Client: A tyrosine beside two helical arginines marks this site on the bifunctional (p)ppGpp synthetase/guanosine-3',5'-bis(diphosphate) 3'-pyrophosphohydrolase.

The target is: MSTLERAIVVATRAHEGQYDKGGAAYILHPLRVMMQVSTPEQRIVAVLHDVIEDTPLTLSDLAREGFTLKILAALLALSRRDGESYEDFVVRLGCDPLARTVKMADLADNSDLSRIACPGPADLARLARYRQASAYLQALA

The starting nanobody is: EVQLVESGGGLVQTGDSLRLSCAASGSDIRYSRTAWFRQAPGKQRELVARVKRNGAIVYADFAKVRFTISRDTAKQTVYLQMSSLRPEDTAVYYCAVTEDDDEYWGQGTQVTVSS

Here is the predicted structure of the unmutated complex.
């Protein structure tokens, strides 16, 4: 059975060399999200939540690392499907309590305007969508 | 603001090759997921191929052998090389870019494969 420390190693290696739009190492985002949640399972899911979407690693690779079916299910729920609208994605992941908790932390981190030097109309529209998603997920809890 | 323009479609014969292009403007595809989808008449839109932000590629089963997706981040262009085309490949082909959970679509380019 894999550990939080192993998840951090896996995520850090998988995201190595990736940067956000502000030029910061991309791994800082999953790490901040991890620090916003409280249980070991939540933190494992948080630090790994972008690995499938943004790196060569697959769900099968993560299964081989020894992460539980509960963790793998939450990671799958946090992965947007082909052709899935953002609204449908949020509704679907909201059915998984672990994924829901991590997504709320993810939305909180993505809503932090302090990391955007000059927010424009597109940034504000995206923030409004994130607020709607967060409100929806909070209502399910 | 983000605009995607597909090109390269047309009428071809079974066995031919085509290269589709998708020019992206108003976005930097280095920070996005990019994909090709297709929609045949009366059917739902389906994934053909996707490039993840790190460059990893996913293909639909029907595309794995005959189609190649690629991108040129310097030109901000996504490509779909299609070979050994069949009448079943007849569809409108759409380029899609997802950036910061925002999804953008082109207007599509028609590919018609005759016998």
């Amino acid at each position: 059975m894999s550990t939080l420390e192993r998840a951090i190693v896996v995520a850090t290696r998988a995201h190595e060399g990736q940067y956000d739009k502000g030029g910061a190492a991309y791994i800082l985002h999953p790490l901040r999200v991890m620090m916003q949640v409280s249980t070991p399972e939540q933190r494992i899911v948080a630090v790994l939540h972008d690995v499938i979407e943004d790196t060569p690693l697959t769900l099968s690779d993560l299964a081989r690392e020894g992460f539980t079916l509960k963790i793998l299910a939450a990671l799958l729920a946090l992965s947007r499907r082909d052709g899935e609208s953002y609204e449908d994605f949020v509704v679907r992941l909201g059915c998984d309590p672990l994924a829901r908790t991590v997504k709320m932390a993810d939305l909180a981190d993505n809503s932090d305007l302090s990391r955007i030097a000059c927010p424009g109309p597109a940034d504000l529209a995206r923030l409004a969508r994130y607020r709607q998603a967060s409100a929806y997920l909070q209502a399910l809890a | 603001e983000v605009q995607l323009v597909e090109s390269g479609g047309g009428l071809v014969q079974t066995g031919d090759s085509l290269r589709l292009s998708c020019a992206a403007s108003g976005s930097d595809i280095r920070y996005s997921r990019t994909a090709w989808f297709r929609q045949a008449p009366g059917k739902q839109r389906e994934l053909v191929a996707r490039v993840k932000r790190n460059g990893a590629i996913v293909y639909a089963d029907f595309a794995k052998v005959r189609f190649t997706i690629s991108r040129d981040t310097a030109k901000q262009t996504v490509y779909l090389q299609m070979s050994s085309l069949r009448p079943e490949d007849t569809a409108v082909y759409y380029c899609a870019v997802t950036e910061d959970d925002d999804e953008y679509w082109g207007q599509g380019t028609q590919v018609t494969v005759s016998s």

Consultant: All structures and binding effects here are computed, not measured. Numbering is sequential along each chain. Mutated residues are the binder's, and the partners they touch are the target's.

Client: Asp101 in CDR3 rests against Tyr86 and hydrogen-bonds to Tyr130. Is Asp101 to Lys harmful or helpful?

Consultant: Harmful, by prediction. No reliable pose emerges, so we can only infer that positive charge suits this spot poorly.

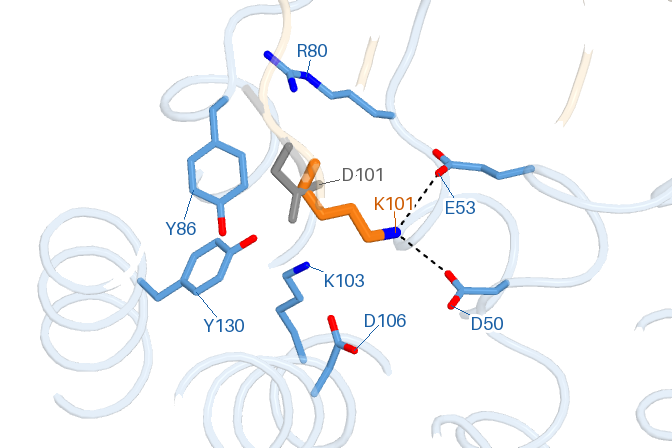
Asp101 to Lys, old side chain gray and new orange, with target Arg80, Tyr86 and Tyr130 in blue. Each close-up shows one of several predicted models, with close polar atoms joined by dashes; the text counts only contacts that most of the models share.

Client: Consider Arg33 to Asn with Asp100 to Asn. Arg33 salt-bridges Glu53, and Asp100 bridges Lys21 and Arg126. Is binding raised, lowered or preserved?

Consultant: Preserved, in the model. Asn33 hydrogen-bonds to Glu53's backbone and Asp54, while Asn100 meets Asn110, perhaps offsetting the lost bridges. The start remains the incumbent.

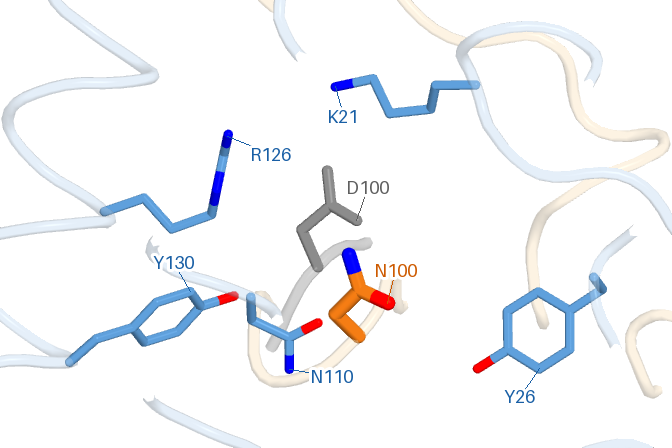
Asp100 to Asn, with target Lys21, Asn110 and Arg126.

Client: Arg50 pairs with Asp82, and Asp101 contacts both tyrosines. Assess whether Arg50 to Gln with Asp101 to Asn damages binding.

Consultant: It does; predicted binding suffers. Two charges disappear together, and no dependable pose shows which matters.

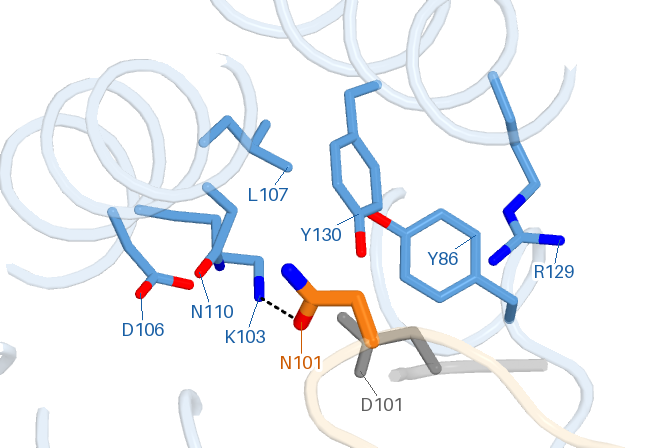
Asp101 to Asn, with target Tyr86, Lys103 and Tyr130.

Client: Does Ala56 to Thr, against Pro56, with Asp101 to Glu, at the tyrosines, disrupt association?

Consultant: No, modelled association is about unchanged, and neither is kept. Thr56 only grazes Pro56. Glu101 retains Tyr86 and bridges Lys103 despite nearby Asp106, suggesting that a longer acid fits.

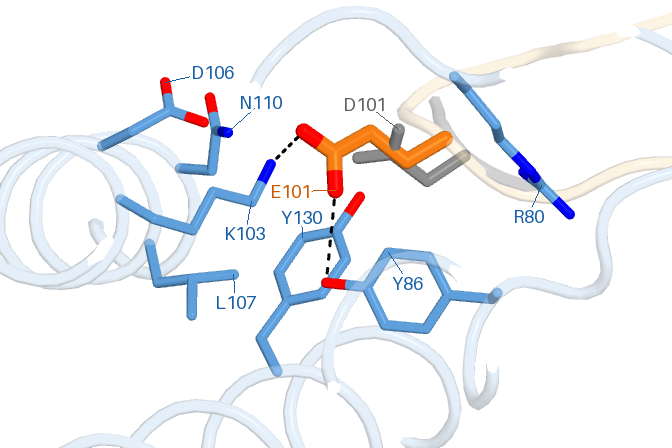
Asp101 to Glu, with target Tyr86, Lys103 and Asp106.

Client: Asp100 bridges Lys21 and Arg126, and Asp102 bridges Arg129. Is Asp100 to Tyr with Asp102 to Glu harmful or helpful?

Consultant: Neither; the prediction is roughly neutral, so the incumbent stays. Glu102 keeps its bridge, and Tyr100 lies against Lys21 and Arg126, possibly trading charge attraction for packing.

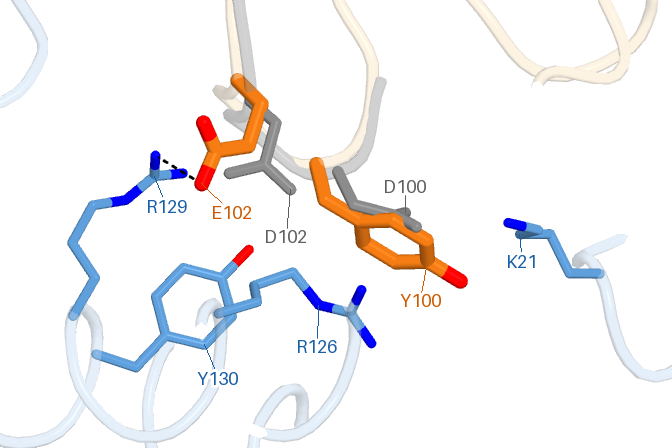
Asp100 to Tyr and Asp102 to Glu, with target Lys21, Arg126 and Arg129.

Client: Consider Arg50 to Lys with Asp102 to Ala, replacing the salt-bridge partners of Asp82 and Arg129. Does binding rise, fall or hold?

Consultant: Predicted binding rises greatly, making this the incumbent. Lys50 both bridges and packs against Asp82, Ala102 just brushes Arg129, and binder Phe37 gains Gly83. The binder may sit more snugly on the Asp82 loop, though neither mutation can be credited alone.

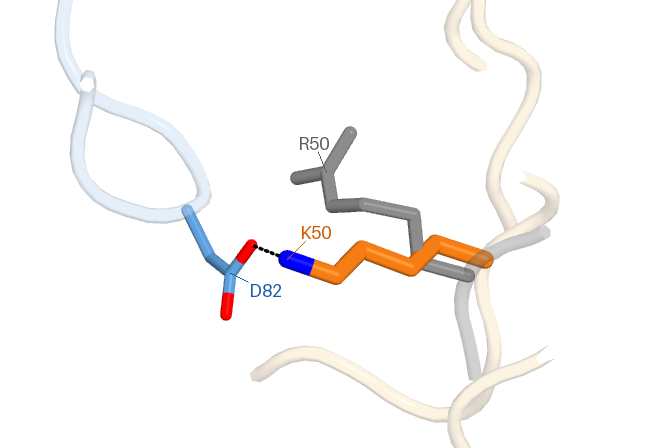
Arg50 to Lys, with target Asp82.

Client: Asp101 touches both tyrosines and hydrogen-bonds to Tyr130 and, by a backbone bond, Arg80. Assess whether Asp101 to Val damages binding.

Consultant: It does; computed binding weakens. Val101 touches the tyrosines, Arg126 and Arg129 but loses those bonds, and binder Glu99 and Asp100 lose their salt bridges. Nonpolar packing apparently cannot replace that network.

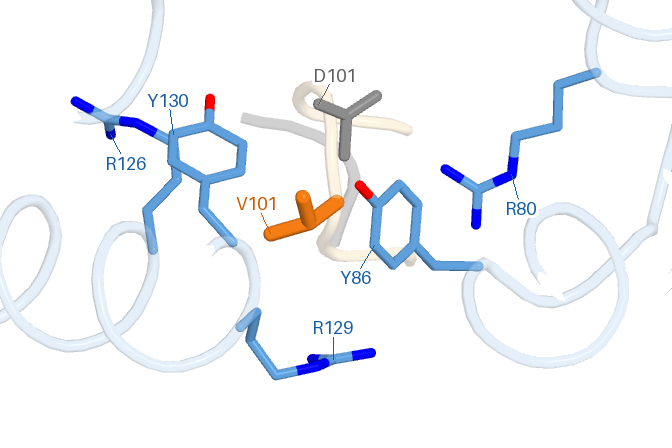
Asp101 to Val, with target Tyr86, Arg126, Arg129 and Tyr130.

Client: Does Asp101 to Phe, at the tyrosines, with Ala102 to Glu, where alanine brushes Arg129, disrupt association?

Consultant: Yes, severely, in the prediction. Phe101 packs among the tyrosines and arginines, while Glu102 bridges Arg129 but approaches Glu87. Both the missing acid and the new repulsion may contribute.

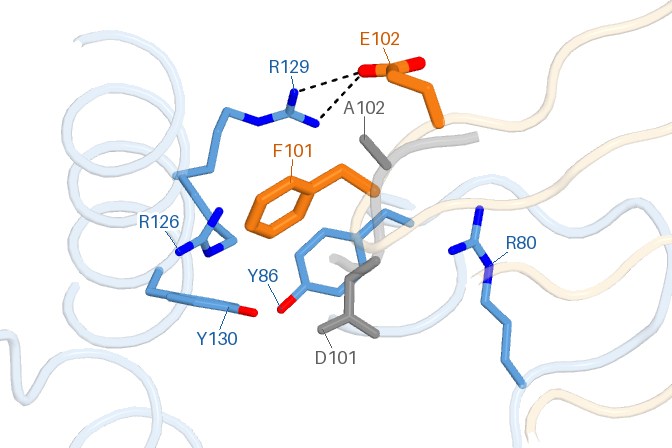
Asp101 to Phe and Ala102 to Glu, with target Tyr86, Arg129 and Tyr130.

Client: Tyr31 in CDR1 leans on Lys21, and Ile57 has no steady partner. Is Tyr31 to Phe with Ile57 to Thr harmful or helpful?

Consultant: Helpful, as modelled, and both join the incumbent. Phe31 covers Asp20 and Lys21, and binder Lys52 gains packing against Glu53. The ring may settle better without its hydroxyl, though Thr57, still unpartnered, could act indirectly.

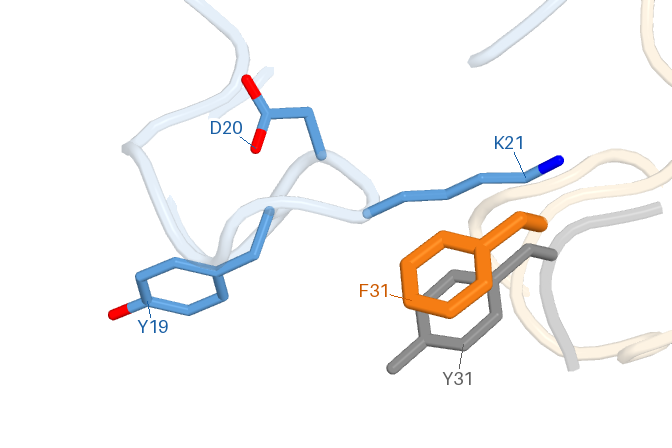
Tyr31 to Phe, with target Tyr19, Asp20 and Lys21.

Client: Consider Phe31 to Leu, over Asp20 and Lys21, with Asp100 to Lys, where the acid bridges Lys21 and Arg126. Is binding raised, lowered or preserved?

Consultant: Lowered sharply, by prediction. Leu31 keeps both partners, but Lys100 loses both bridges. A positive charge in this basic patch is the likelier cause.

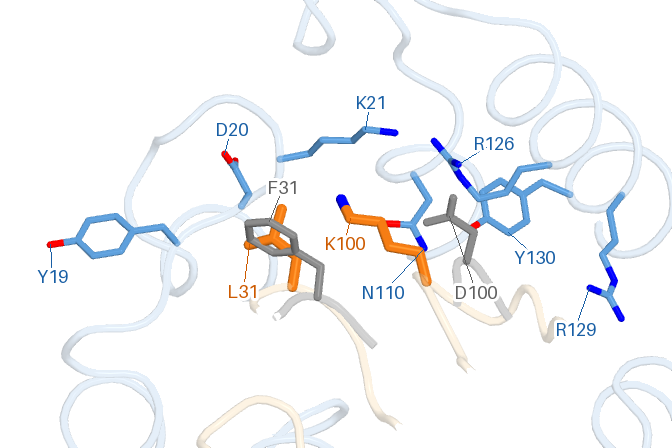
Asp100 to Lys and Phe31 to Leu, with target Asp20, Lys21 and Arg126.

Client: Assess whether Asp100 to Glu alone, at those same bridges, damages binding.

Consultant: It does; expected binding suffers. Glu100 bridges Lys103 instead, close to Asp106, and binder Glu99 loses Lys21. The extra length seems to rearrange the loop's contacts, so keeping the charge is not enough.

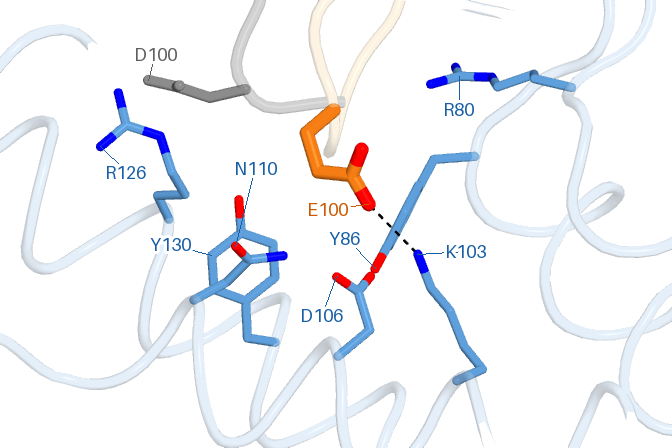
Asp100 to Glu, with target Arg80, Lys103 and Asp106.

Client: Thr98 skims Arg80, and Asp101 hydrogen-bonds to Arg80 and Tyr130. Does Thr98 to Ser with Asp101 to Asn disrupt association?

Consultant: Yes, modelled association is badly disrupted. Ser98 still skims Arg80. Asn101 stays against the tyrosines but bonds to Lys103 and Asp106 instead. The lost charge is a plausible cause, though this trial doesn't isolate it.

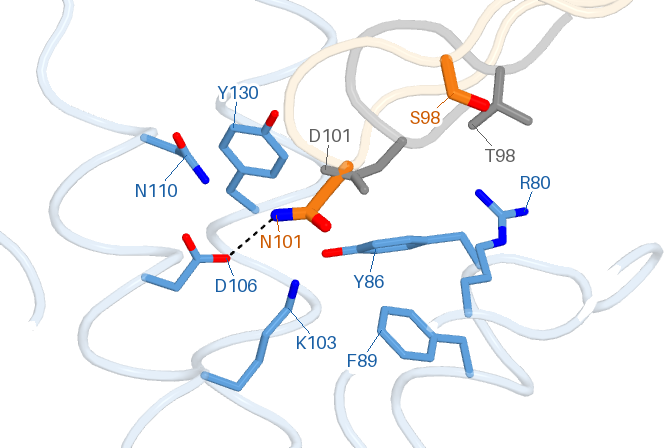
Asp101 to Asn and Thr98 to Ser, with target Arg80, Lys103 and Asp106.

Client: Is Phe31 to Trp, over Asp20 and Lys21, with Thr98 to Pro, beside Arg80, harmful or helpful?

Consultant: Very harmful, in the prediction, with no trustworthy pose to explain why. Tryptophan might crowd the site, or proline might distort CDR3.

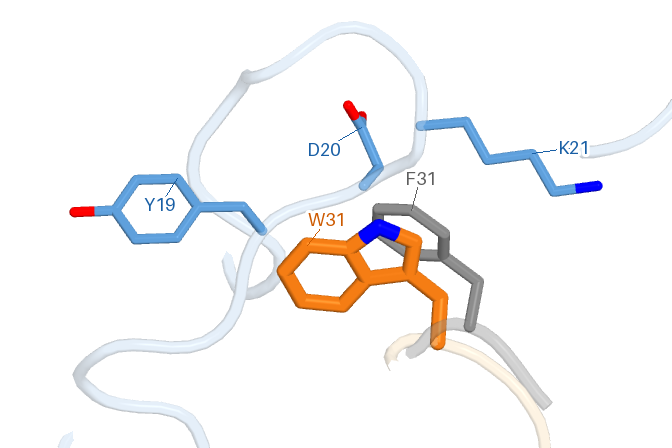
Phe31 to Trp, laid onto the earlier design's pose, with target Tyr19, Asp20 and Lys21.

Client: Consider Ala56 to Glu, against Pro56, with Asp100 to Ile, at Lys21 and Arg126. Does binding rise, fall or hold?

Consultant: Computed binding falls steeply, and the binder's placement is uncertain. A charge against proline or a branched hydrocarbon in the basic patch could be responsible.

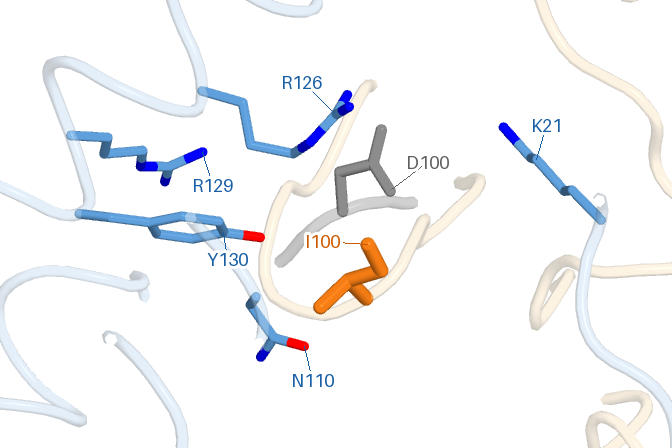
Asp100 to Ile, with target Lys21, Arg126 and Arg129.

Client: Lys52 in CDR2 hydrogen-bonds to the backbone of target Ile52 and Thr55. Assess whether Lys52 to Trp damages binding.

Consultant: It does; predicted binding suffers greatly. Trp52 spreads from Glu53 to Pro56 but makes neither bond. Those backbone carbonyls probably favor lysine's ammonium group, which can donate several hydrogen bonds at once.

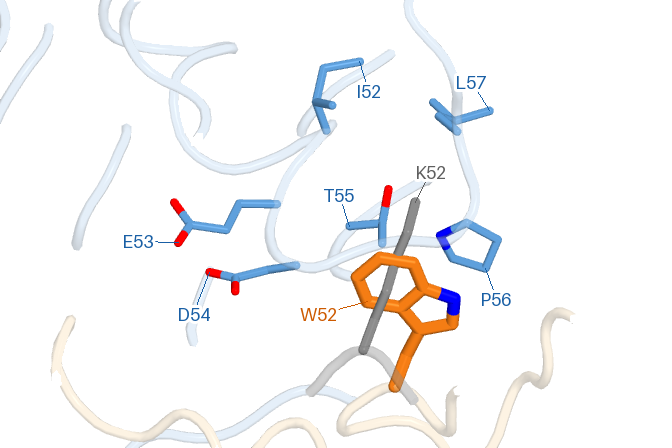
Lys52 to Trp, with target Ile52 through Leu57.

Client: Arg33 bridges Glu53 while lying near Arg80, and Glu99 bridges Lys21. Does Arg33 to Gly with Glu99 to Ile disrupt association?

Consultant: Yes, heavily, as modelled. Gly33 has no lasting contact, Ile99 hardly reaches Arg129, and binder Phe31 loses its packing. Removing both bridges probably loosens the neighboring interface too.

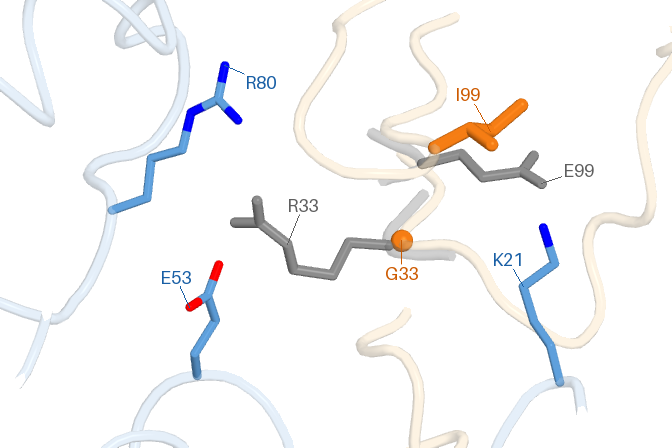
Arg33 to Gly and Glu99 to Ile, with target Lys21, Glu53 and Arg80.

Client: Asn54 touches target Gln18, Asp54, Thr55 and Pro56. Is Asn54 to Gly harmful or helpful?

Consultant: Helpful, by prediction, and it is kept. Gly54 forms a backbone-to-backbone hydrogen bond with target Asp54. Glycine's small size and flexibility likely let the chains approach more closely.

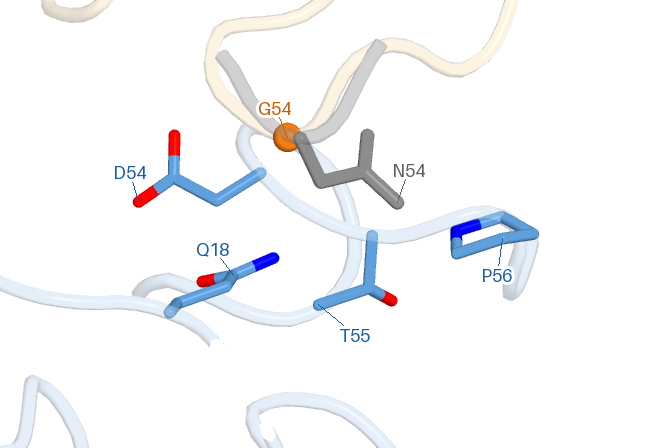
Asn54 to Gly, with target Gln18, Asp54, Thr55 and Pro56.

Client: Which design is best overall?

Consultant: The one carrying Phe31, Lys50, Gly54, Thr57 and Ala102. It is predicted to bind far better than the start, with a confidently modelled interface.

Its sequence is: EVQLVESGGGLVQTGDSLRLSCAASGSDIRFSRTAWFRQAPGKQRELVAKVKRGGATVYADFAKVRFTISRDTAKQTVYLQMSSLRPEDTAVYYCAVTEDDAEYWGQGTQVTVSS

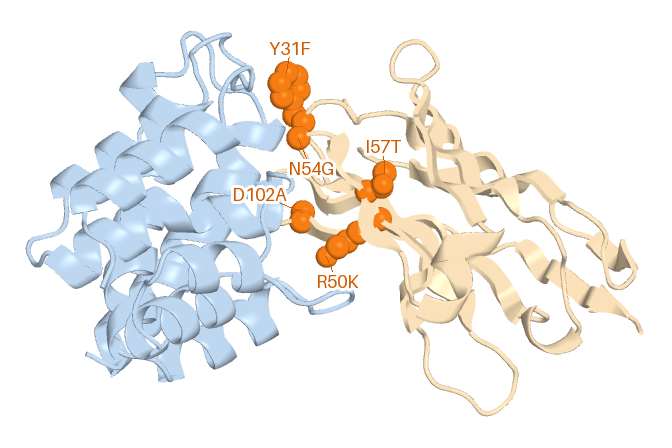
The final complex, target pale blue and binder pale orange, with side chains that differ from the start as orange spheres.

Client: What does this target want from a binder?

Consultant: The predictions favor basic side chains along the target's acidic stretch: binder Arg33 and Arg53 for salt bridges, and Lys52 for backbone hydrogen bonds, with a small Gly54 alongside. They also favor binder Lys50, Phe37 and Leu47 around target Asp82, and binder Phe31 over target Asp20 and Lys21.

In CDR3 they favor Glu99 and Asp100 facing the basic patch, and especially an acid at 101 against target Tyr86 and Tyr130. Position 102 needs no charge. Position 100 tolerates Asn or Tyr in paired mutations, but fares worse with Glu, and in pairs containing Lys or Ile. Above all, the predictions argue against trading the polar bonds of binder positions 52 and 101 for hydrophobic bulk, even when it touches more of the target.